# Substitutions in a minibinder against a Bacteroidota polyketide cyclase family protein

The target is a Bacteroidota protein of the polyketide cyclase / dehydrase and lipid transport family, or possibly one domain of it. The site consists mainly of β-strands and a neighbouring helical patch.

Target sequence: MDKNNISTYAVKHISISINKPADEVYSYASNPENWPAWTDFIQSVVKENSTWFAVSDLGRIKVEFVPDNNFGIIDHWVTLTDGTTVYNPMRVIENNQGSEFVFTLFRMPYMTEEAFEQDATAVMNDLKTLKKIQEKEC

Starting minibinder, 79 residues: MIIEVELYDEKGNELEFRAEVLDTDDDGKARFNLIARLRDPDKEIYVYMMFRNLSEEELKKLLESEEFIEEILRIAGIN

Predicted complex (target, then binder):
């Protein structure tokens, strides 16, 4: 085994501050039922028995989540139609009395720089929508 | 505000819609969370969607349309 063959992908950490307690933002964002409301890429989500799927222009994509936790972690794995698994680190951390919502975007080898930058912009727009939802008055 | 609609296909499979209003603008247009629950002999399936820029009346018409019901069944994998 060649231990010198370790490499990393380019990465962007995309985040937004939300004026709402972190546990409340976690409860909303960790619930896949809510994803169509704030993620533009995901048109709908399907729960078939115990399995989650996200429906997008790429089709019906299986999503697997880390277990519920007290650390604000919403990391999830997306299995694409060709069987490729994509890791999506996502979490809510405390920022004083509010929240910092963080998504880590990796540039996969098949992505052009333009496609990577477009994805980063789309993520930031989704986080802005999440912020608006969480901060609206009821 | 919650809008509930129950429908049955010709085989007796149950299709139930619940819609929750998220916000409404000055023109009466809203964003809705929609839950479609489908009971199939072999599985229980929930479809979650968000609709934008619709009135309540427009949403009700959509939920009753044959084309939308067929789309929900396709998304759920029942078709």
């Amino acid at each position: 085994m060649d231990k010198n063959n370790i490499s990393t992908y380019a990465v962007k950490h995309i985040s937004i501050s939300i004026n709402k307690p972190a546990d409340e933002v976690y409860s909303y964002a960790s619930n896949p039922e809510n994803w169509p409301a704030w993620t533009d890429f995901i048109q709908s989500v399907v729960k078939e028995n115990s399995t989650w799927f996200a429906v997008s222009d790429l089709g019906r994509i299986k999503v697997e989540f880390v277990p519920d936790n007290n650390f604000g972690i919403i990391d999830h794995w997306v299995t694409l139609t060709d069987g490729t698994t994509v890791y999506n680190p996502m979490r809510v951390i405390e920022n004083n009395q509010g929240s910092e919502f963080v998504f880590t975007l990796f540039r996969m080898p098949y992505m052009t720089e333009e496609a990577f930058e477009q994805d980063a912009t789309a993520v930031m727009n989704d986080l802005k929508t999440l912020k608006k939802i969480q901060e609206k008055e009821c | 505000m919650i809008i509930e609609v129950e429908l049955y296909d010709e085989k007796g499979n149950e299709l139930e819609f619940r819609a929750e209003v998220l916000d409404t603008d000055d023109d009466g247009k809203a964003r809705f969370n929609l839950i479609a629950r489908l009971r199939d002999p072999d599985k229980e399936i929930y479809v979650y969607m968000m609709f934008r820029n619709l009135s309540e009346e427009e949403l009700k018409k959509l939920l009753e349309s044959e084309e939308f019901i067929e789309e929900i069944l396709r998304i759920a994998g029942i078709n």

The binder's fourth strand pairs with the target through backbone hydrogen bonds to target Val45, Lys47 and Asn49, while its second helix reaches target Arg60. All structures and binding outcomes here come from prediction, not experiment. Each mutant is made from, and compared with, the working design, meaning the best sequence so far.

## M50Y

Binder Met50, in the fourth strand, rests against target Pro36 and Ala37. With tyrosine there, the mutant comes out ahead in the prediction and becomes the working design. Tyr50 keeps the same partners, and its flat, rigid ring may cover this nonpolar patch better than flexible methionine.

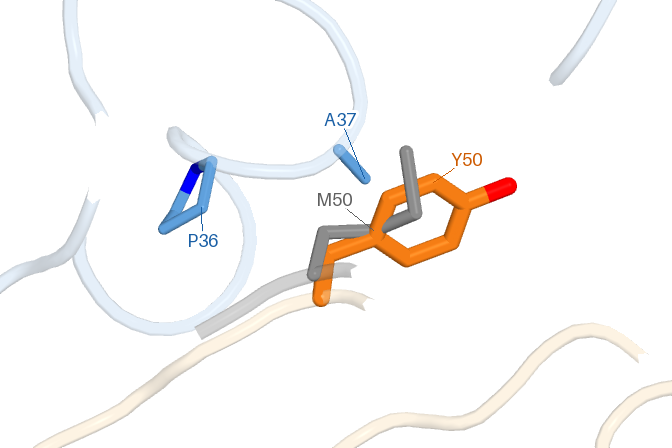
M50Y beside target Pro36 and Ala37, with the old side chain gray, the new one orange and target residues blue. Dashes in these pictures mark polar contacts in a single prediction; some don't hold up in repeat predictions, and the text doesn't count them.

## Y48E + M49Q

On the same strand, binder Tyr48 lies against target Glu33, Val45 and Trp52 and pairs with the Val45 backbone; binder Met49 only grazes target Ser44. Computed binding goes down sharply, and the pair is dropped. The mutant has no reliable placement on the target. Loss of the aromatic ring is a plausible cause, but the two substitutions are not separated here.

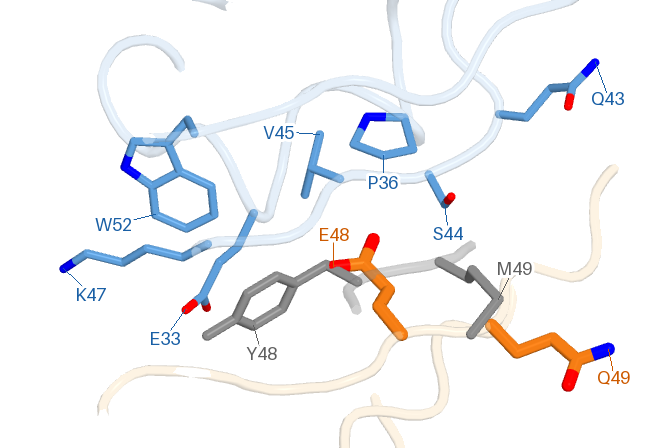
Y48E + M49Q with target residues including Glu33, Ser44, Val45 and Trp52.

## E44D + I45M

Earlier in the strand, binder Glu44 makes backbone hydrogen bonds with target Asn49, and binder Ile45 contacts target Glu48. These substitutions are predicted to destabilize the complex greatly, leaving its arrangement uncertain. Both lower strand propensity, so either could disturb the pairing.

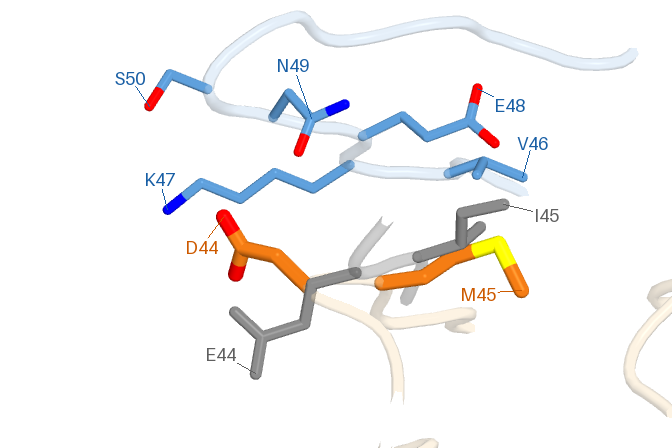
E44D + I45M opposite target Val46 through Ser50.

## D42S + K43N

Binder Asp42, in a loop, brushes target Asn49, while binder Lys43 lies along target Glu48 and forms a salt bridge with it. The mutant falls far behind in the prediction. Ser42 remains a marginal contact, and Asn43 hydrogen-bonds to target Asn49 instead of engaging Glu48. The lost charge pair may be responsible, although D42S could contribute.

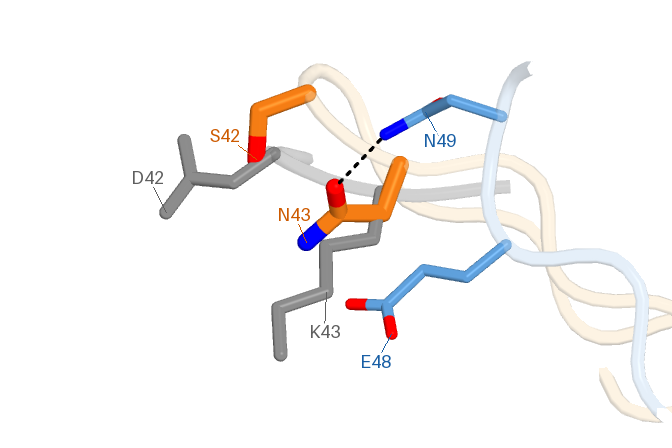
D42S + K43N near target Glu48 and Asn49.

## Y48W

Tryptophan enlarges the ring of binder Tyr48, which meets target Glu33, Val45 and Trp52. The substitution is predicted to weaken binding substantially. Trp48 retains these partners and hydrogen-bonds to Glu33, but binder Ile45 loses contact with target Glu48. The larger ring may shift the rest of the strand.

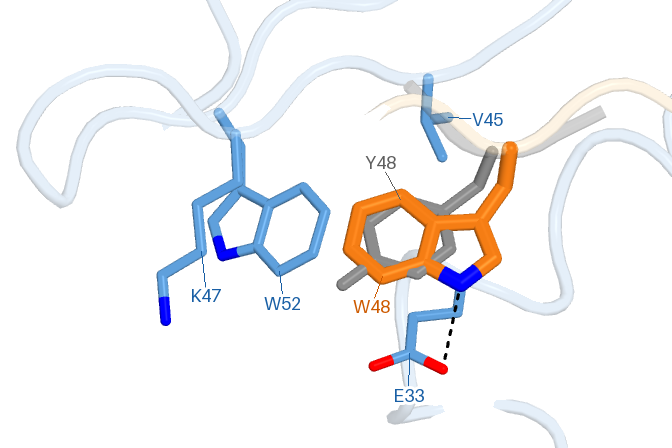
Y48W among target Glu33, Val45, Lys47 and Trp52.

## Y48V

Valine puts a small branched side chain where binder Tyr48 spans target Glu33, Val45 and Trp52. Computed binding drops steeply, and no dependable binding mode emerges. Valine suits strands but is probably too short to cover this surface.

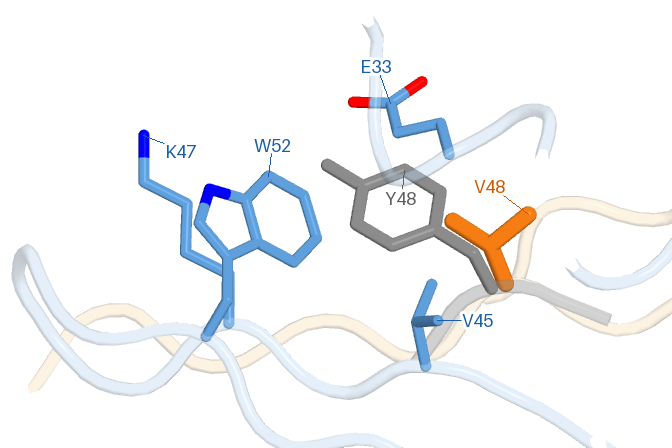
Y48V facing target Glu33, Val45, Lys47 and Trp52.

## V47T

Binder Val47 sits against target Val46, and threonine exchanges one of its methyl groups for a hydroxyl. The mutant comes out far behind in the prediction, with its position on the target unresolved. Since the shape hardly changes, the result suggests that this position needs a nonpolar side chain.

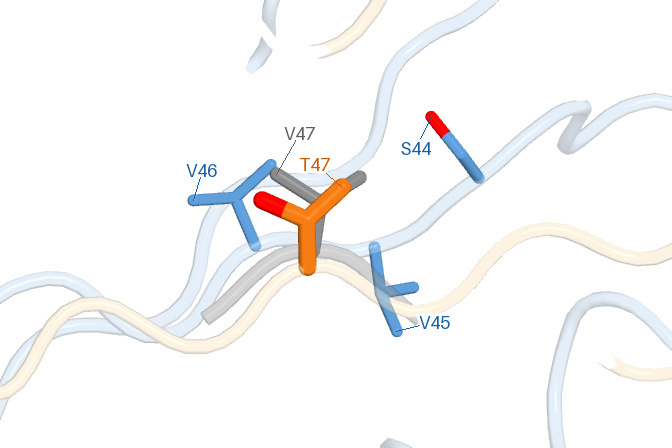
V47T beside target Ser44, Val45 and Val46.

## Y46H + V47K

Binder Tyr46 pairs with the backbone of target Lys47, next to the contact between binder Val47 and target Val46. Replacing both is predicted to destabilize the complex severely. The binder no longer docks convincingly. A charge at position 47 may be unwelcome, as the hydroxyl appears to be, but Y46H is not tested alone.

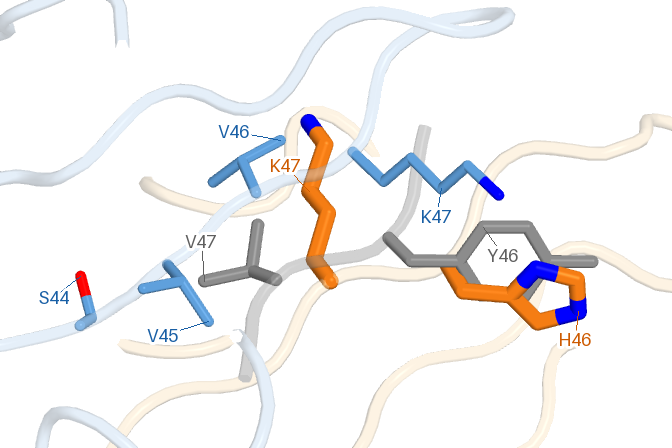
Y46H + V47K across from target Ser44 through Lys47.

## K43R + Y48R

Arginine replaces both binder Lys43, the salt-bridge partner of target Glu48, and binder Tyr48, which covers target Glu33, Val45 and Trp52. Computed binding falls by a wide margin, and the new contacts cannot be assigned reliably. K43R preserves the charge, making loss of the ring the likelier, though unproven, cause.

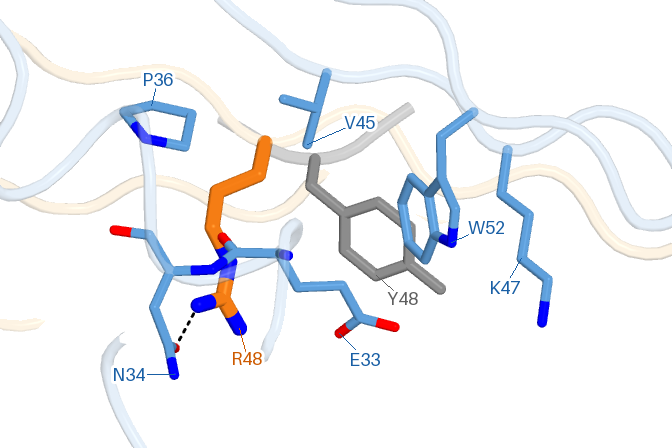
Y48R with target residues including Glu33, Val45 and Trp52.

## Y48E

Glutamate replaces binder Tyr48 against target Glu33, Val45 and Trp52, this time with binder Met49 intact. This alone is predicted to weaken binding greatly, with no well-defined complex. Y48E is therefore sufficient for a large loss without M49Q, probably because it removes ring packing and brings a negative charge near target Glu33.

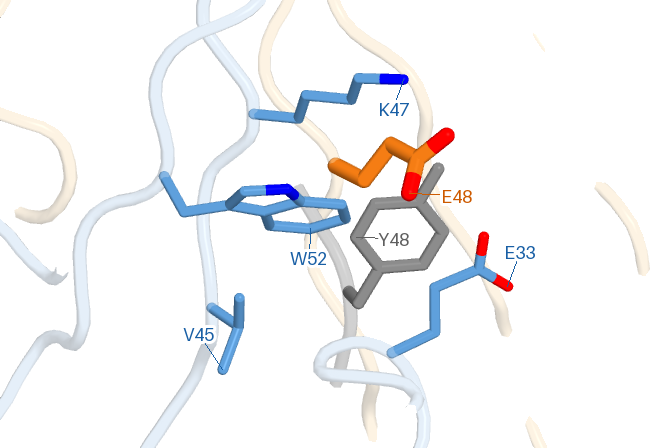
Y48E laid onto the earlier design's pose, with target Glu33, Val45, Lys47 and Trp52.

## I75T

In the second helix, binder Ile75 touches target Val55, and its backbone hydrogen-bonds to target Arg60. Computed binding is essentially unchanged, so the working design keeps isoleucine. Thr75 preserves both interactions, suggesting that a large nonpolar side chain is unnecessary here.

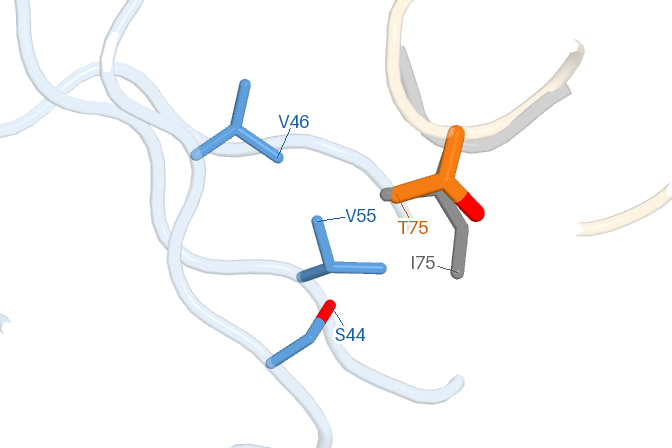
I75T near target Ser44, Val46 and Val55.

## D42N

This substitution neutralizes binder Asp42, the loop residue that skims target Asn49. The mutant comes out about level in the prediction and is not retained. Asn42 has no persistent partner. Binder Lys43 loses its packing against target Glu48, and binder Glu44 loses a hydrogen bond to target Asn49. Meanwhile, target Lys136 gains a salt bridge to binder Asp23 but also nears the like-charged binder Arg31. These changes may roughly cancel.

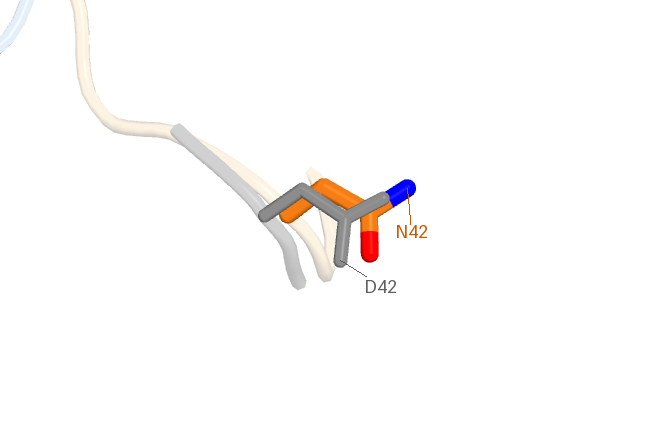
D42N, with no target residue near enough to draw.

## L22K

Binder Leu22, in the second strand, makes no lasting contact with the target. Lysine here is predicted to weaken binding, and the working design still carries only M50Y. Lys22 also lacks a steady partner, while binder Asp23 and Arg31 again approach target Lys136. The contacts do not explain the loss; an effect on the binder's own fold is possible.

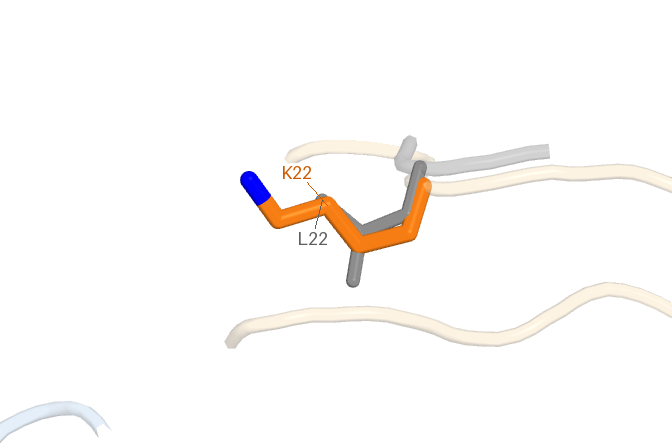
L22K, with no target residue within drawing range.

## K43I + Y48N

Isoleucine replaces binder Lys43 opposite target Glu48, and asparagine replaces binder Tyr48 opposite target Glu33, Val45 and Trp52. The prediction puts this mutant far behind and gives it no trustworthy orientation. Losing the charge, the ring or both could account for this.

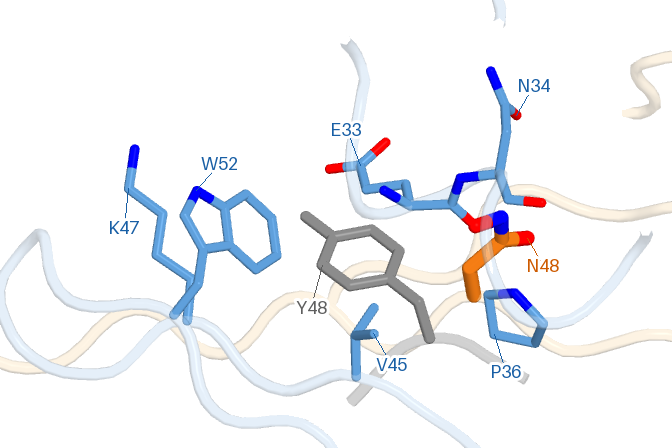
Y48N with target residues including Glu33, Val45 and Trp52.

## M49K + I75Q

Binder Met49 lightly touches target Ser44, while binder Ile75 contacts target Val55 and, through its backbone, Arg60. Together the substitutions are predicted to strengthen binding, and both enter the working design. Lys49 packs against target Ser44 and hydrogen-bonds to the backbone of target Gln43. Gln75 keeps the earlier contacts and adds a hydrogen bond to Ser44. Long polar side chains seem to suit this polar edge, although neither substitution is tested alone in the preceding design.

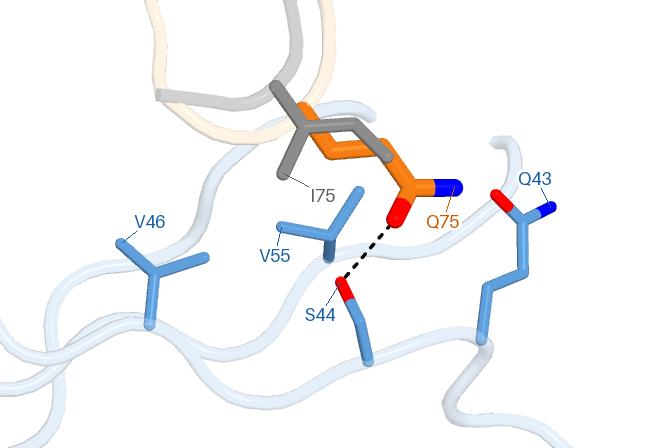
I75Q beside target Gln43, Ser44, Val46 and Val55.

## Y48W

Tryptophan again replaces binder Tyr48, which now hydrogen-bonds to target Glu33 as well as packing against Glu33, Val45 and Trp52. Computed binding goes down sharply, so tyrosine stays. Trp48 keeps these contacts and, along with binder Tyr46, gains packing against target Lys47. Binder Tyr50 bonds to the target Glu33 backbone, and binder Arg52 reaches target Ala37. However, binder Lys43 loses its packing and salt bridge with target Glu48, and binder Glu44 loses a hydrogen bond to target Asn49. As before, accommodating tryptophan appears to loosen the start of the strand.

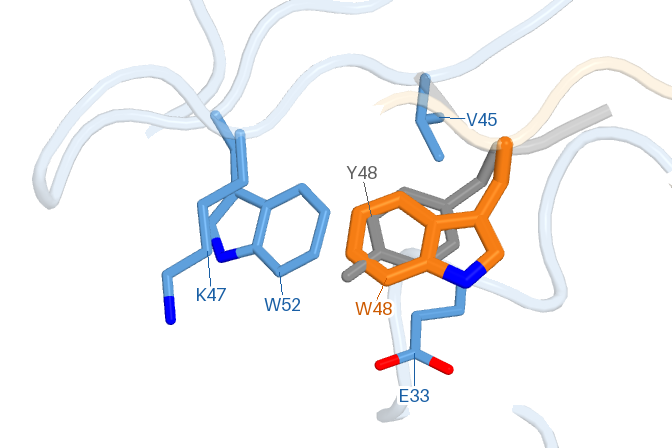
Y48W against target Glu33, Val45, Lys47 and Trp52.

## Q75T

Threonine shortens binder Gln75, which hydrogen-bonds to target Ser44, rests on Val55 and makes a backbone bond to Arg60. The substitution is predicted to destabilize the complex greatly and is discarded. Thr75 scarcely reaches Ser44 or Val55, and binder Lys49 loses its bond to target Gln43, although binder Arg52 gains one to the target Ala37 backbone. Since threonine matches isoleucine when Met49 is present, this loss suggests that glutamine contributes something extra, perhaps by also helping to position Lys49.

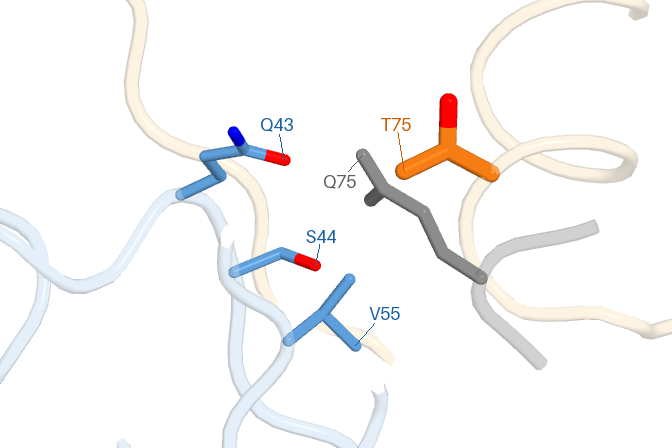
Q75T near target Gln43, Ser44 and Val55.

## Final design and interface preferences

The best design overall is M49K + M50Y + I75Q. It comes out far ahead of the starting minibinder in the prediction, with a confidently modelled interface.

Final sequence: MIIEVELYDEKGNELEFRAEVLDTDDDGKARFNLIARLRDPDKEIYVYKYFRNLSEEELKKLLESEEFIEEILRQAGIN

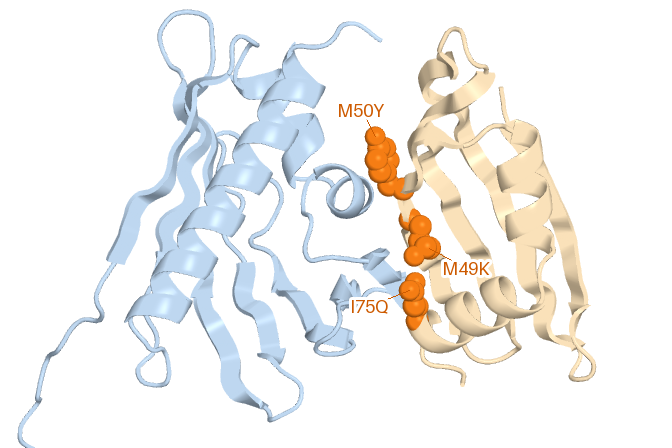
The final complex, with the target pale blue, the binder pale orange and the side chains from M49K + M50Y + I75Q as orange spheres.

The predictions favor a binder strand whose positions 44, 46 and 48 pair with the backbone of target Asn49, Lys47 and Val45. Along it, they favor nonpolar Val47 against target Val46, Tyr48 over target Glu33, Val45 and Trp52, and Tyr50 on target Pro36 and Ala37. Long polar side chains, binder Lys49 and Gln75 together, suit target Gln43 and Ser44. A positive charge at binder position 43 opposite target Glu48, and strand-forming residues at 44 and 45, also appear preferred, though only double mutants support this.

The predictions disfavor polarity at binder position 47, lysine at 22, shortening Gln75 to threonine alongside Lys49, and every replacement tried for Tyr48. That includes tryptophan, whose added local contacts come with losses elsewhere along the paired strand.